# Mutating a minibinder against Replication factor A protein 3

Replication factor A protein 3 is the small subunit of RPA, the eukaryotic complex that binds single-stranded DNA. The version used here came from Xylariales fungi, and its sequence may cover just one domain.

Target sequence: MEAVSTPRISANMLDSYVGQNVIIVGKVMQLRGESALLDASGQVNAILNRESHLMAGNGAQIIGRVNPDLSVKVYNALDLGSNVDFQIAQSVVEITQQYRDLFVYDNAGGMN

The site lay along a helical stretch near the target's C-terminus, together with neighbouring loops, strands and the N-terminal segment. Facing it was a helical minibinder of 89 residues.

Starting binder: SLEDLSPEQLKAKIEAEFEKMEQLYADYEKKMGEPDLELRRKFKEVMKLLKELGKKFKDKDLADFYILVESVAKTLKATLDLRVEAKNQ

Co-folded model of the target and the binder:
Amino acid sequence: MEAVSTPRISANMLDSYVGQNVIIVGKVMQLRGESALLDASGQVNAILNRESHLMAGNGAQIIGRVNPDLSVKVYNALDLGSNVDFQIAQSVVEITQQYRDLFVYDNAGGMN
Amino acid sequence: SLEDLSPEQLKAKIEAEFEKMEQLYADYEKKMGEPDLELRRKFKEVMKLLKELGKKFKDKDLADFYILVESVAKTLKATLDLRVEAKNQ
């Protein structure tokens, strides 16, 4: 069961990872009850758990599962403060996706 | 926590993550037996890109960079370990 890496993605990749755990870094644009809207090179609706302590305007790293409606059910959220450079966060996503031989293993059901 | 660390401590943690990734890749090649020169080139390029990305972080932003590098290192370890496991089957 522990044989799956958790890929780092941006919003435009959500539809490729439905049903899988992902890592997303983005800016918290809005907090609405138990959800947050993140900007991670596009909009991500994050369904937070009760332990999440995010702040609008700050960066956040979330780990969660992508739902069929492309929202993300968050298992873990970390506040990154107000100084995150999101272009750099996107560069990390692009590097890890460009070099999948190094960073992606069996993250999709079709790679059994 | 990370907020409690000095810039020098954060730089040391970041350097340790880069050293860990170098060691992970070296161990991977040893376990695989013969080198895959294209994969090695990709690894070297990734290390160069991450180090250049790090030069854009000022001292106040080093915790963010550490978090990103640590995540990359964990993903690298998980992926390389699984590739070794697949070869051994």

Each trial mutated the incumbent, meaning the best design so far, and was compared with it. All structures and binding outcomes were computational predictions, and none was measured.

## Trial 1: L39Y, L53Y and V72F

Together, L39Y, L53Y and V72F were inferior to the start by the score. On binder helix 2, L39 had touched target D101 and L102, while L53 grazed target I88, S91 and V92. V72, on helix 3, had met target F103. The variant could not be placed reliably. Three new aromatic rings may have crowded the interface, but none could be blamed individually.

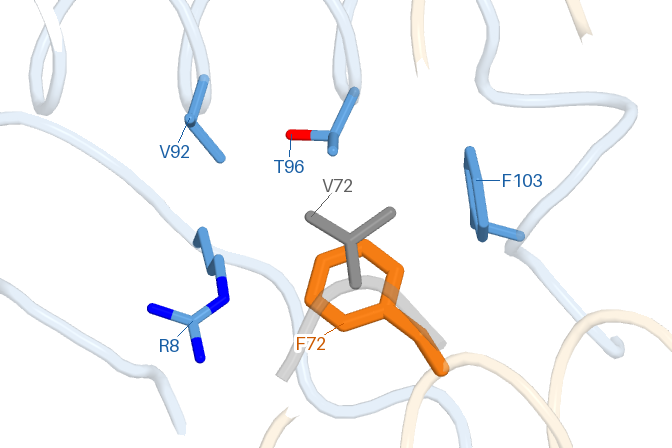
V72F near target R8, V92, T96 and F103, with the old side chain gray, the new one orange and target residues blue. Here and below, any dashes link polar atoms that lie close in one sampled model; the discussion ignores those that don't recur across predictions.

## Trial 2: E45W, T75F and L82I

The model rated E45W, T75F and L82I as a combination less likely to bind. Binder E45, on helix 2, had hydrogen-bonded to target Y99. On helix 3, T75 had rested against target F103, and L82 against target A3, V4 and Y105. With no trustworthy arrangement for the variant, the fate of these contacts was unknown.

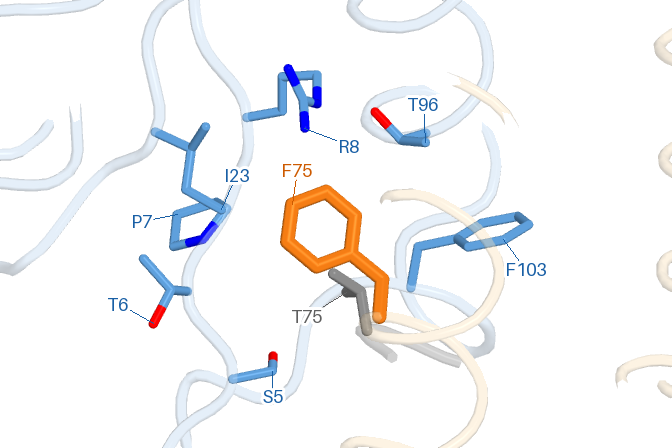
T75F among target S5, T6, R8 and F103.

## Trial 3: K42W, I67M and T75S

Combining K42W, I67M and T75S gave an inferior score, so the start remained the incumbent. Binder K42 had lain against target Y99 and formed a salt bridge with target D101, whereas binder I67 had no steady partner. Tryptophan removed the charge, and serine removed a methyl group from the residue facing target F103. Either might have mattered, but the predicted complex was too uncertain to tell.

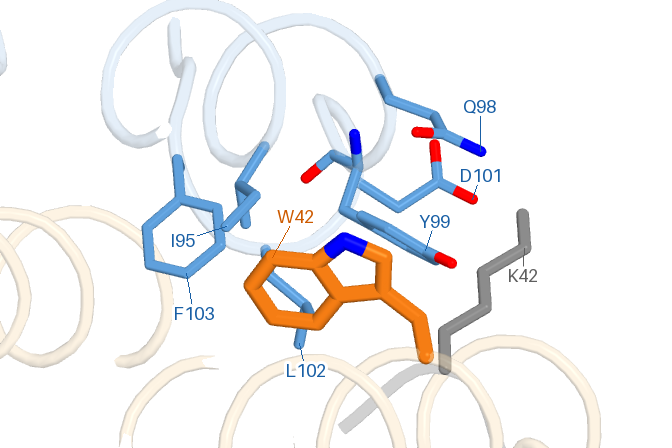
K42W laid onto the earlier design's pose, near target Y99, D101 and L102.

## Trial 4: D61Y

D61Y was superior by the score and became the incumbent. On binder helix 3, the aspartate had only brushed target N83, but the tyrosine lay along the target loop at N83, V84 and D85. A broad, neutral ring probably suited this loop better than an acid close to another acid.

Binder D64 also gained a hydrogen bond to the backbone of target D85, while binder F65 and L68 picked up target I88 and A89, respectively. The hydrogen bond from binder E45 to target Y99 disappeared.

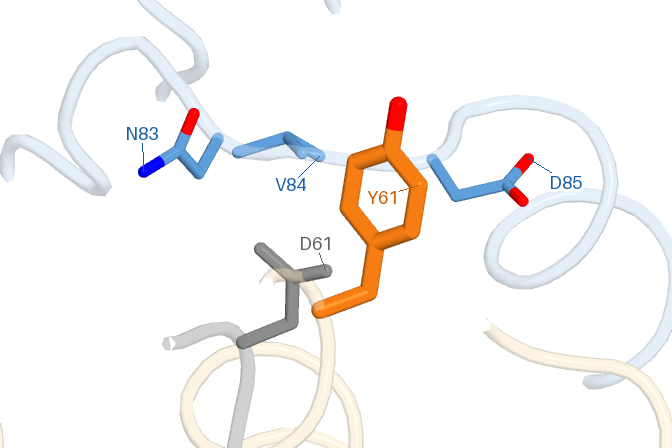
D61Y beside target N83, V84 and D85.

## Trial 5: L53Y

On its own, L53Y made the design far less likely to bind, by the model. In the incumbent, this helix 2 leucine touched target I88 and S91, and tyrosine kept only S91. Binder L49 lost target I95, and binder Y61 lost target N83 and V84, although E45 on the binder recovered its hydrogen bond. The larger side chain may have shifted the binder enough to loosen its neighbours.

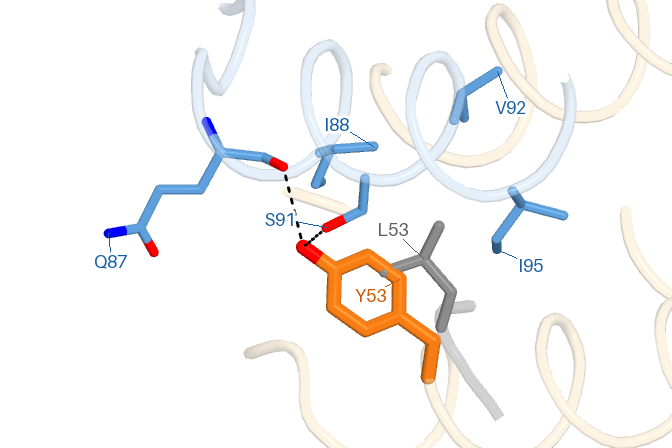
L53Y with target I88, S91, V92 and I95.

## Trial 6: T75H

By the score, T75H was far inferior. The binder's threonine had sat against target F103, and with histidine the model found no dependable way to dock the two proteins. This single mutation suggested that the space beside F103 accommodated a compact side chain more easily than a polar ring.

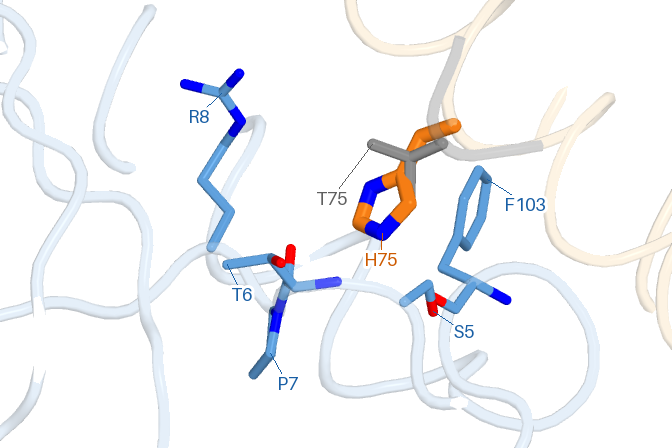
T75H with target S5, T6, P7, R8 and F103.

## Trial 7: E45G, L49F and Y61M

With E45G, L49F and Y61M, modelled binding became much less likely. Binder E45 and L49 had both touched target Y99, with L49 also reaching target I95, while binder Y61 covered the target's N83 loop. The variant's position was unresolved. Glycine can destabilize a helix, phenylalanine added bulk and methionine replaced a useful ring, but their effects could not be separated.

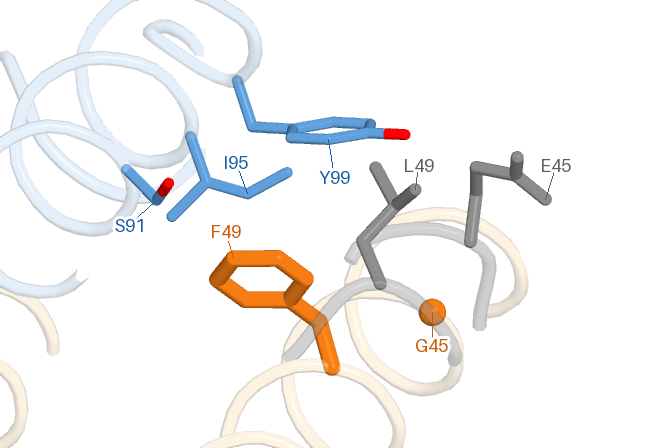
L49F and E45G near target S91, I95 and Y99.

## Trial 8: L76V

L76V scored as far inferior to the incumbent. From binder helix 3, leucine had reached target L102 and F103, and the valine variant yielded no convincing complex. Valine is hydrophobic too, but it is shorter and less comfortable in a helix, so it plausibly failed to fill the space against that pair.

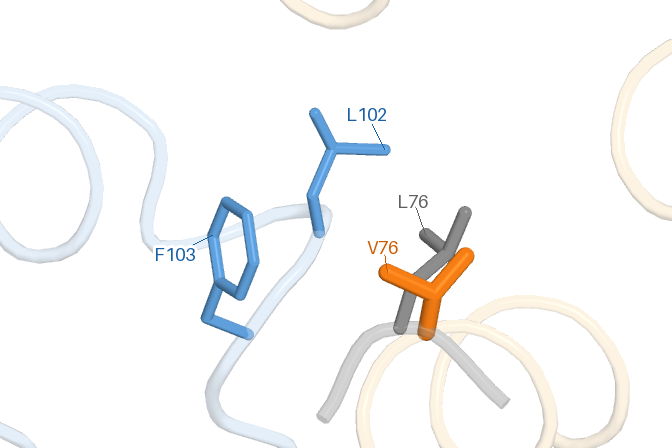
L76V facing target L102 and F103.

## Trial 9: L53F, L68Q and V72S

The variant carrying L53F, L68Q and V72S was far less likely to bind, by the model. Binder L53 had touched target I88 and S91, binder L68 had met target I88, A89 and V92, and binder V72 had met target F103. No new contacts could be assigned with confidence. Polar groups facing this greasy surface were one likely cost, and extra bulk at position 53 was another.

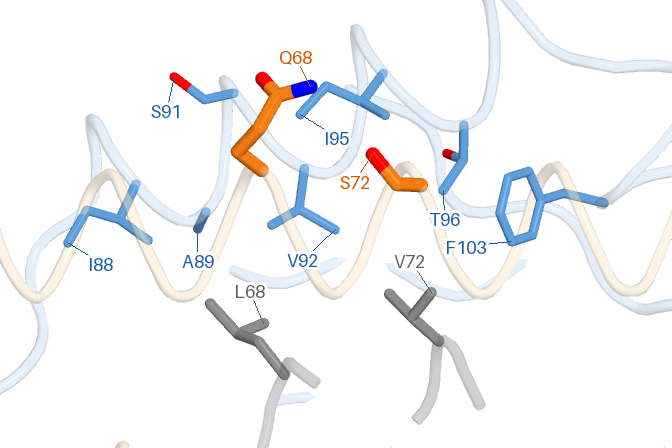
L68Q and V72S laid onto the earlier design's pose, near target I88, A89, V92 and F103.

## Trial 10: K42M

K42M left the score essentially unchanged and was not kept. Methionine preserved the binder's contact with target Y99 but gave up the salt bridge to target D101. Binder D64 also lost its hydrogen bond to the target backbone. The lysine's hydrocarbon stem apparently mattered more than its charge, which also made charge loss a weak explanation for trial 3.

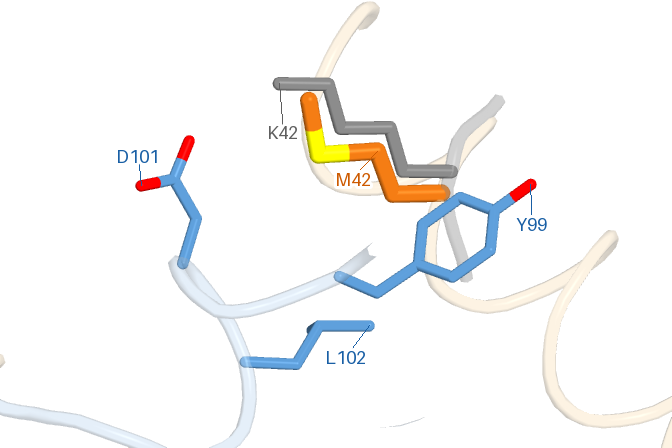
K42M beside target Y99, D101 and L102.

## Trial 11: D64V

D64V proved far superior by the score and joined D61Y in the incumbent. The helix 3 aspartate had touched target V84 and hydrogen-bonded to the backbone of target D85. Valine instead nestled against target L80 and V84. Burying a carboxylate means stripping away tightly held water, so a nonpolar group probably suited these neighbours better, even at the price of a hydrogen bond.

Elsewhere, binder L50, K60 and V72 gained contacts with target I95, N83 and T96, respectively. Binder T79 lost its hydrogen bond to the backbone of target F103.

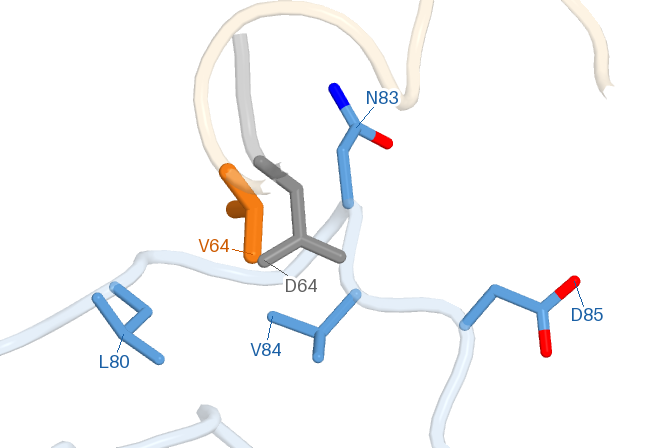
D64V with target L80, N83, V84 and D85.

## Trial 12: L49A

After L49A, the design was about as likely to bind, by the model, and the incumbent stayed. The helix 2 leucine had touched target I95 and Y99, while alanine reached only I95. Other binder residues also covered Y99, which may explain the tolerance.

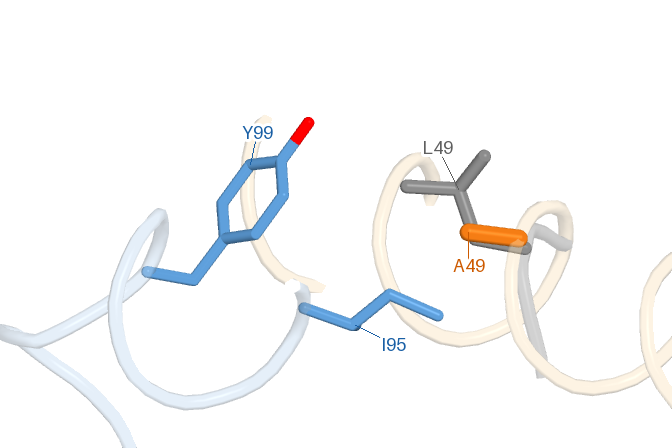
L49A near target I95 and Y99.

## Trial 13: V72F

Tested alone, V72F was far inferior by the score. The binder's valine had touched target T96 and F103, and phenylalanine added target V92 and I95. Binder T79 regained its hydrogen bond to the backbone of target F103 but lost one to target S5. These contacts did not explain so large a drop, though the ring may have strained an already filled space.

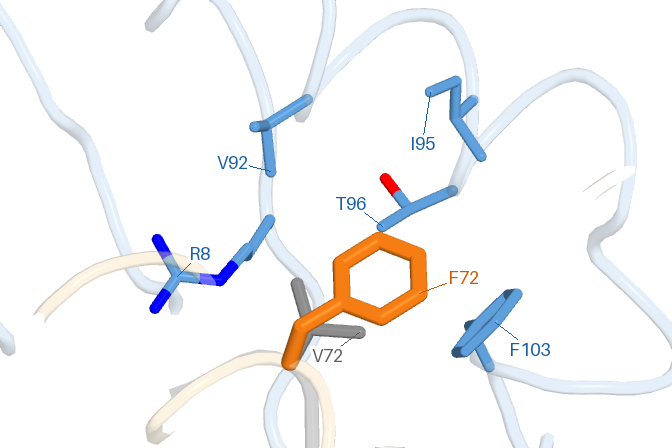
V72F among target V92, I95, T96 and F103.

## Trial 14: V46F, F57V and L76F

V46F, F57V and L76F together made binding more likely, by the model, and all three were carried forward. On binder helix 2, F46 kept valine's contacts with target I95, Y99, L102 and F103 and added T96. The binder's loop residue V57 still met target I88, and binder F76 still met target L102 and F103.

Binder L53 gained target V92, binder T75 gained target S5, and binder T79 hydrogen-bonded to the backbone of target F103 again. Binder I67 lost target L78. Fuller packing around the target's L102 and F103 was a reasonable explanation, although no mutation was isolated.

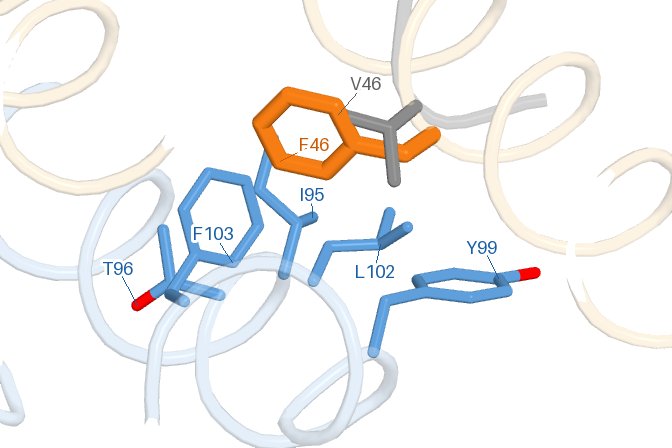
V46F with target I95, T96, Y99, L102 and F103.

## Trial 15: Y61H

Y61H was level with the incumbent by the score, so tyrosine stayed. The binder's histidine kept contact with target N83 and D85, lost V84 and added a hydrogen bond to the N83 backbone. That bond may have offset the smaller ring.

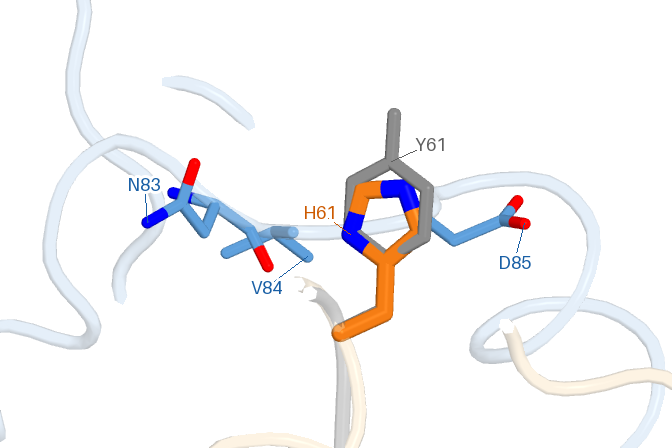
Y61H beside target N83, V84 and D85.

## Trial 16: L39R, K42M and Y61S

Introducing L39R, K42M and Y61S hardly altered the modelled likelihood of binding, and none was adopted. Binder R39 kept leucine's contact with target L102 and formed a salt bridge to target D101, as did binder R83. Binder M42 lost its own bridge but touched target Y99 and D101. Binder S61 traded the ring's loop contacts for a hydrogen bond to the backbone of target N83, and binder L53 lost target I88. Gains and losses may have cancelled.

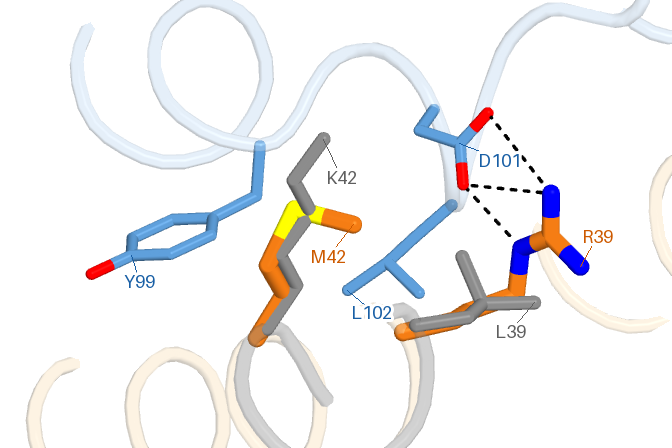
K42M and L39R near target Y99, D101 and L102.

## Trial 17: F43L

F43L was neither superior nor inferior by the score, leaving the incumbent in place. Either side chain reached target L102 from helix 2, and binder K42 now touched it too. Binder L50, V72 and T79 lost target I95, T96 and V104, respectively. An aromatic ring seemed unnecessary here.

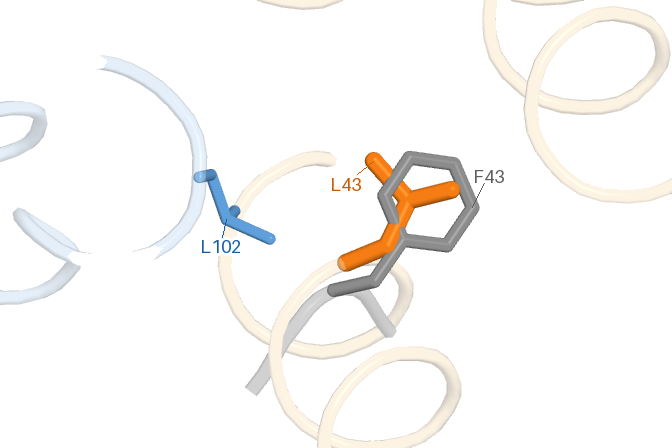
F43L next to target L102.

## Trial 18: L50S

The model judged L50S about equally likely to bind, and it was not retained. The helix 2 leucine had leaned on target I95, which serine only skimmed. Binder L53 switched from target V92 to I95, perhaps compensating. Binder M21 gained target F103, while binder F46 lost target T96.

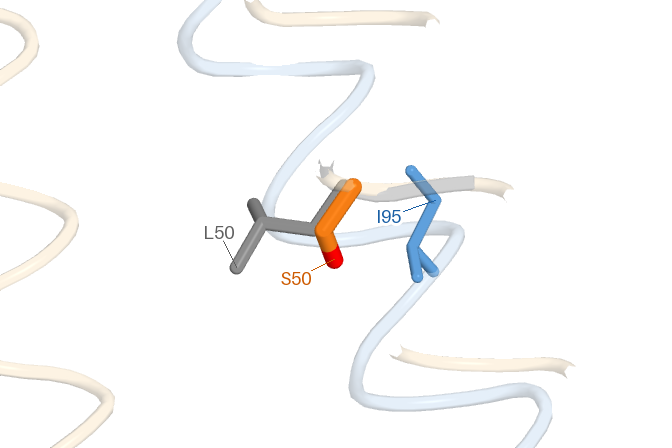
L50S next to target I95.

## The final design

The best design came from trial 14 and carried V46F, F57V, D61Y, D64V and L76F. It was far superior to the start by the score, and its interface was predicted with confidence.

Final binder: SLEDLSPEQLKAKIEAEFEKMEQLYADYEKKMGEPDLELRRKFKEFMKLLKELGKKVKDKYLAVFYILVESVAKTFKATLDLRVEAKNQ

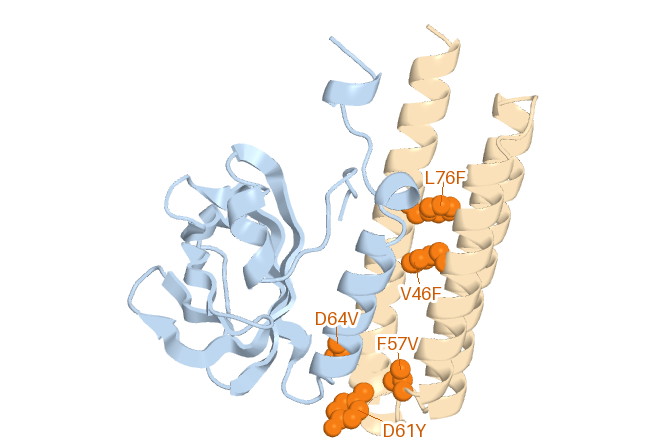
The final complex, with the target pale blue, the binder pale orange and side chains that differ from the start as orange spheres.

## What this target wants from a binder

The predictions favored a closely fitted hydrophobic face on binder helices 2 and 3. Binder F46 and F76 met target L102 and F103, with compact V72 and T75 alongside, while binder L53 and L68 followed the target helix from I88 to V92. Binder S71, T79 and R83 supplied hydrogen bonds, though they were never mutated.

Near target L80 to D85, the model preferred replacing the binder's aspartates, with a small hydrophobe at 64 and tyrosine or histidine at 61. Binder positions 42, 43, 49 and 50 tolerated the single changes tried.

The predictions argued against rings at binder positions 53, 72 and 75, against shortening 76 and, less certainly, against polar side chains at 68 and 72.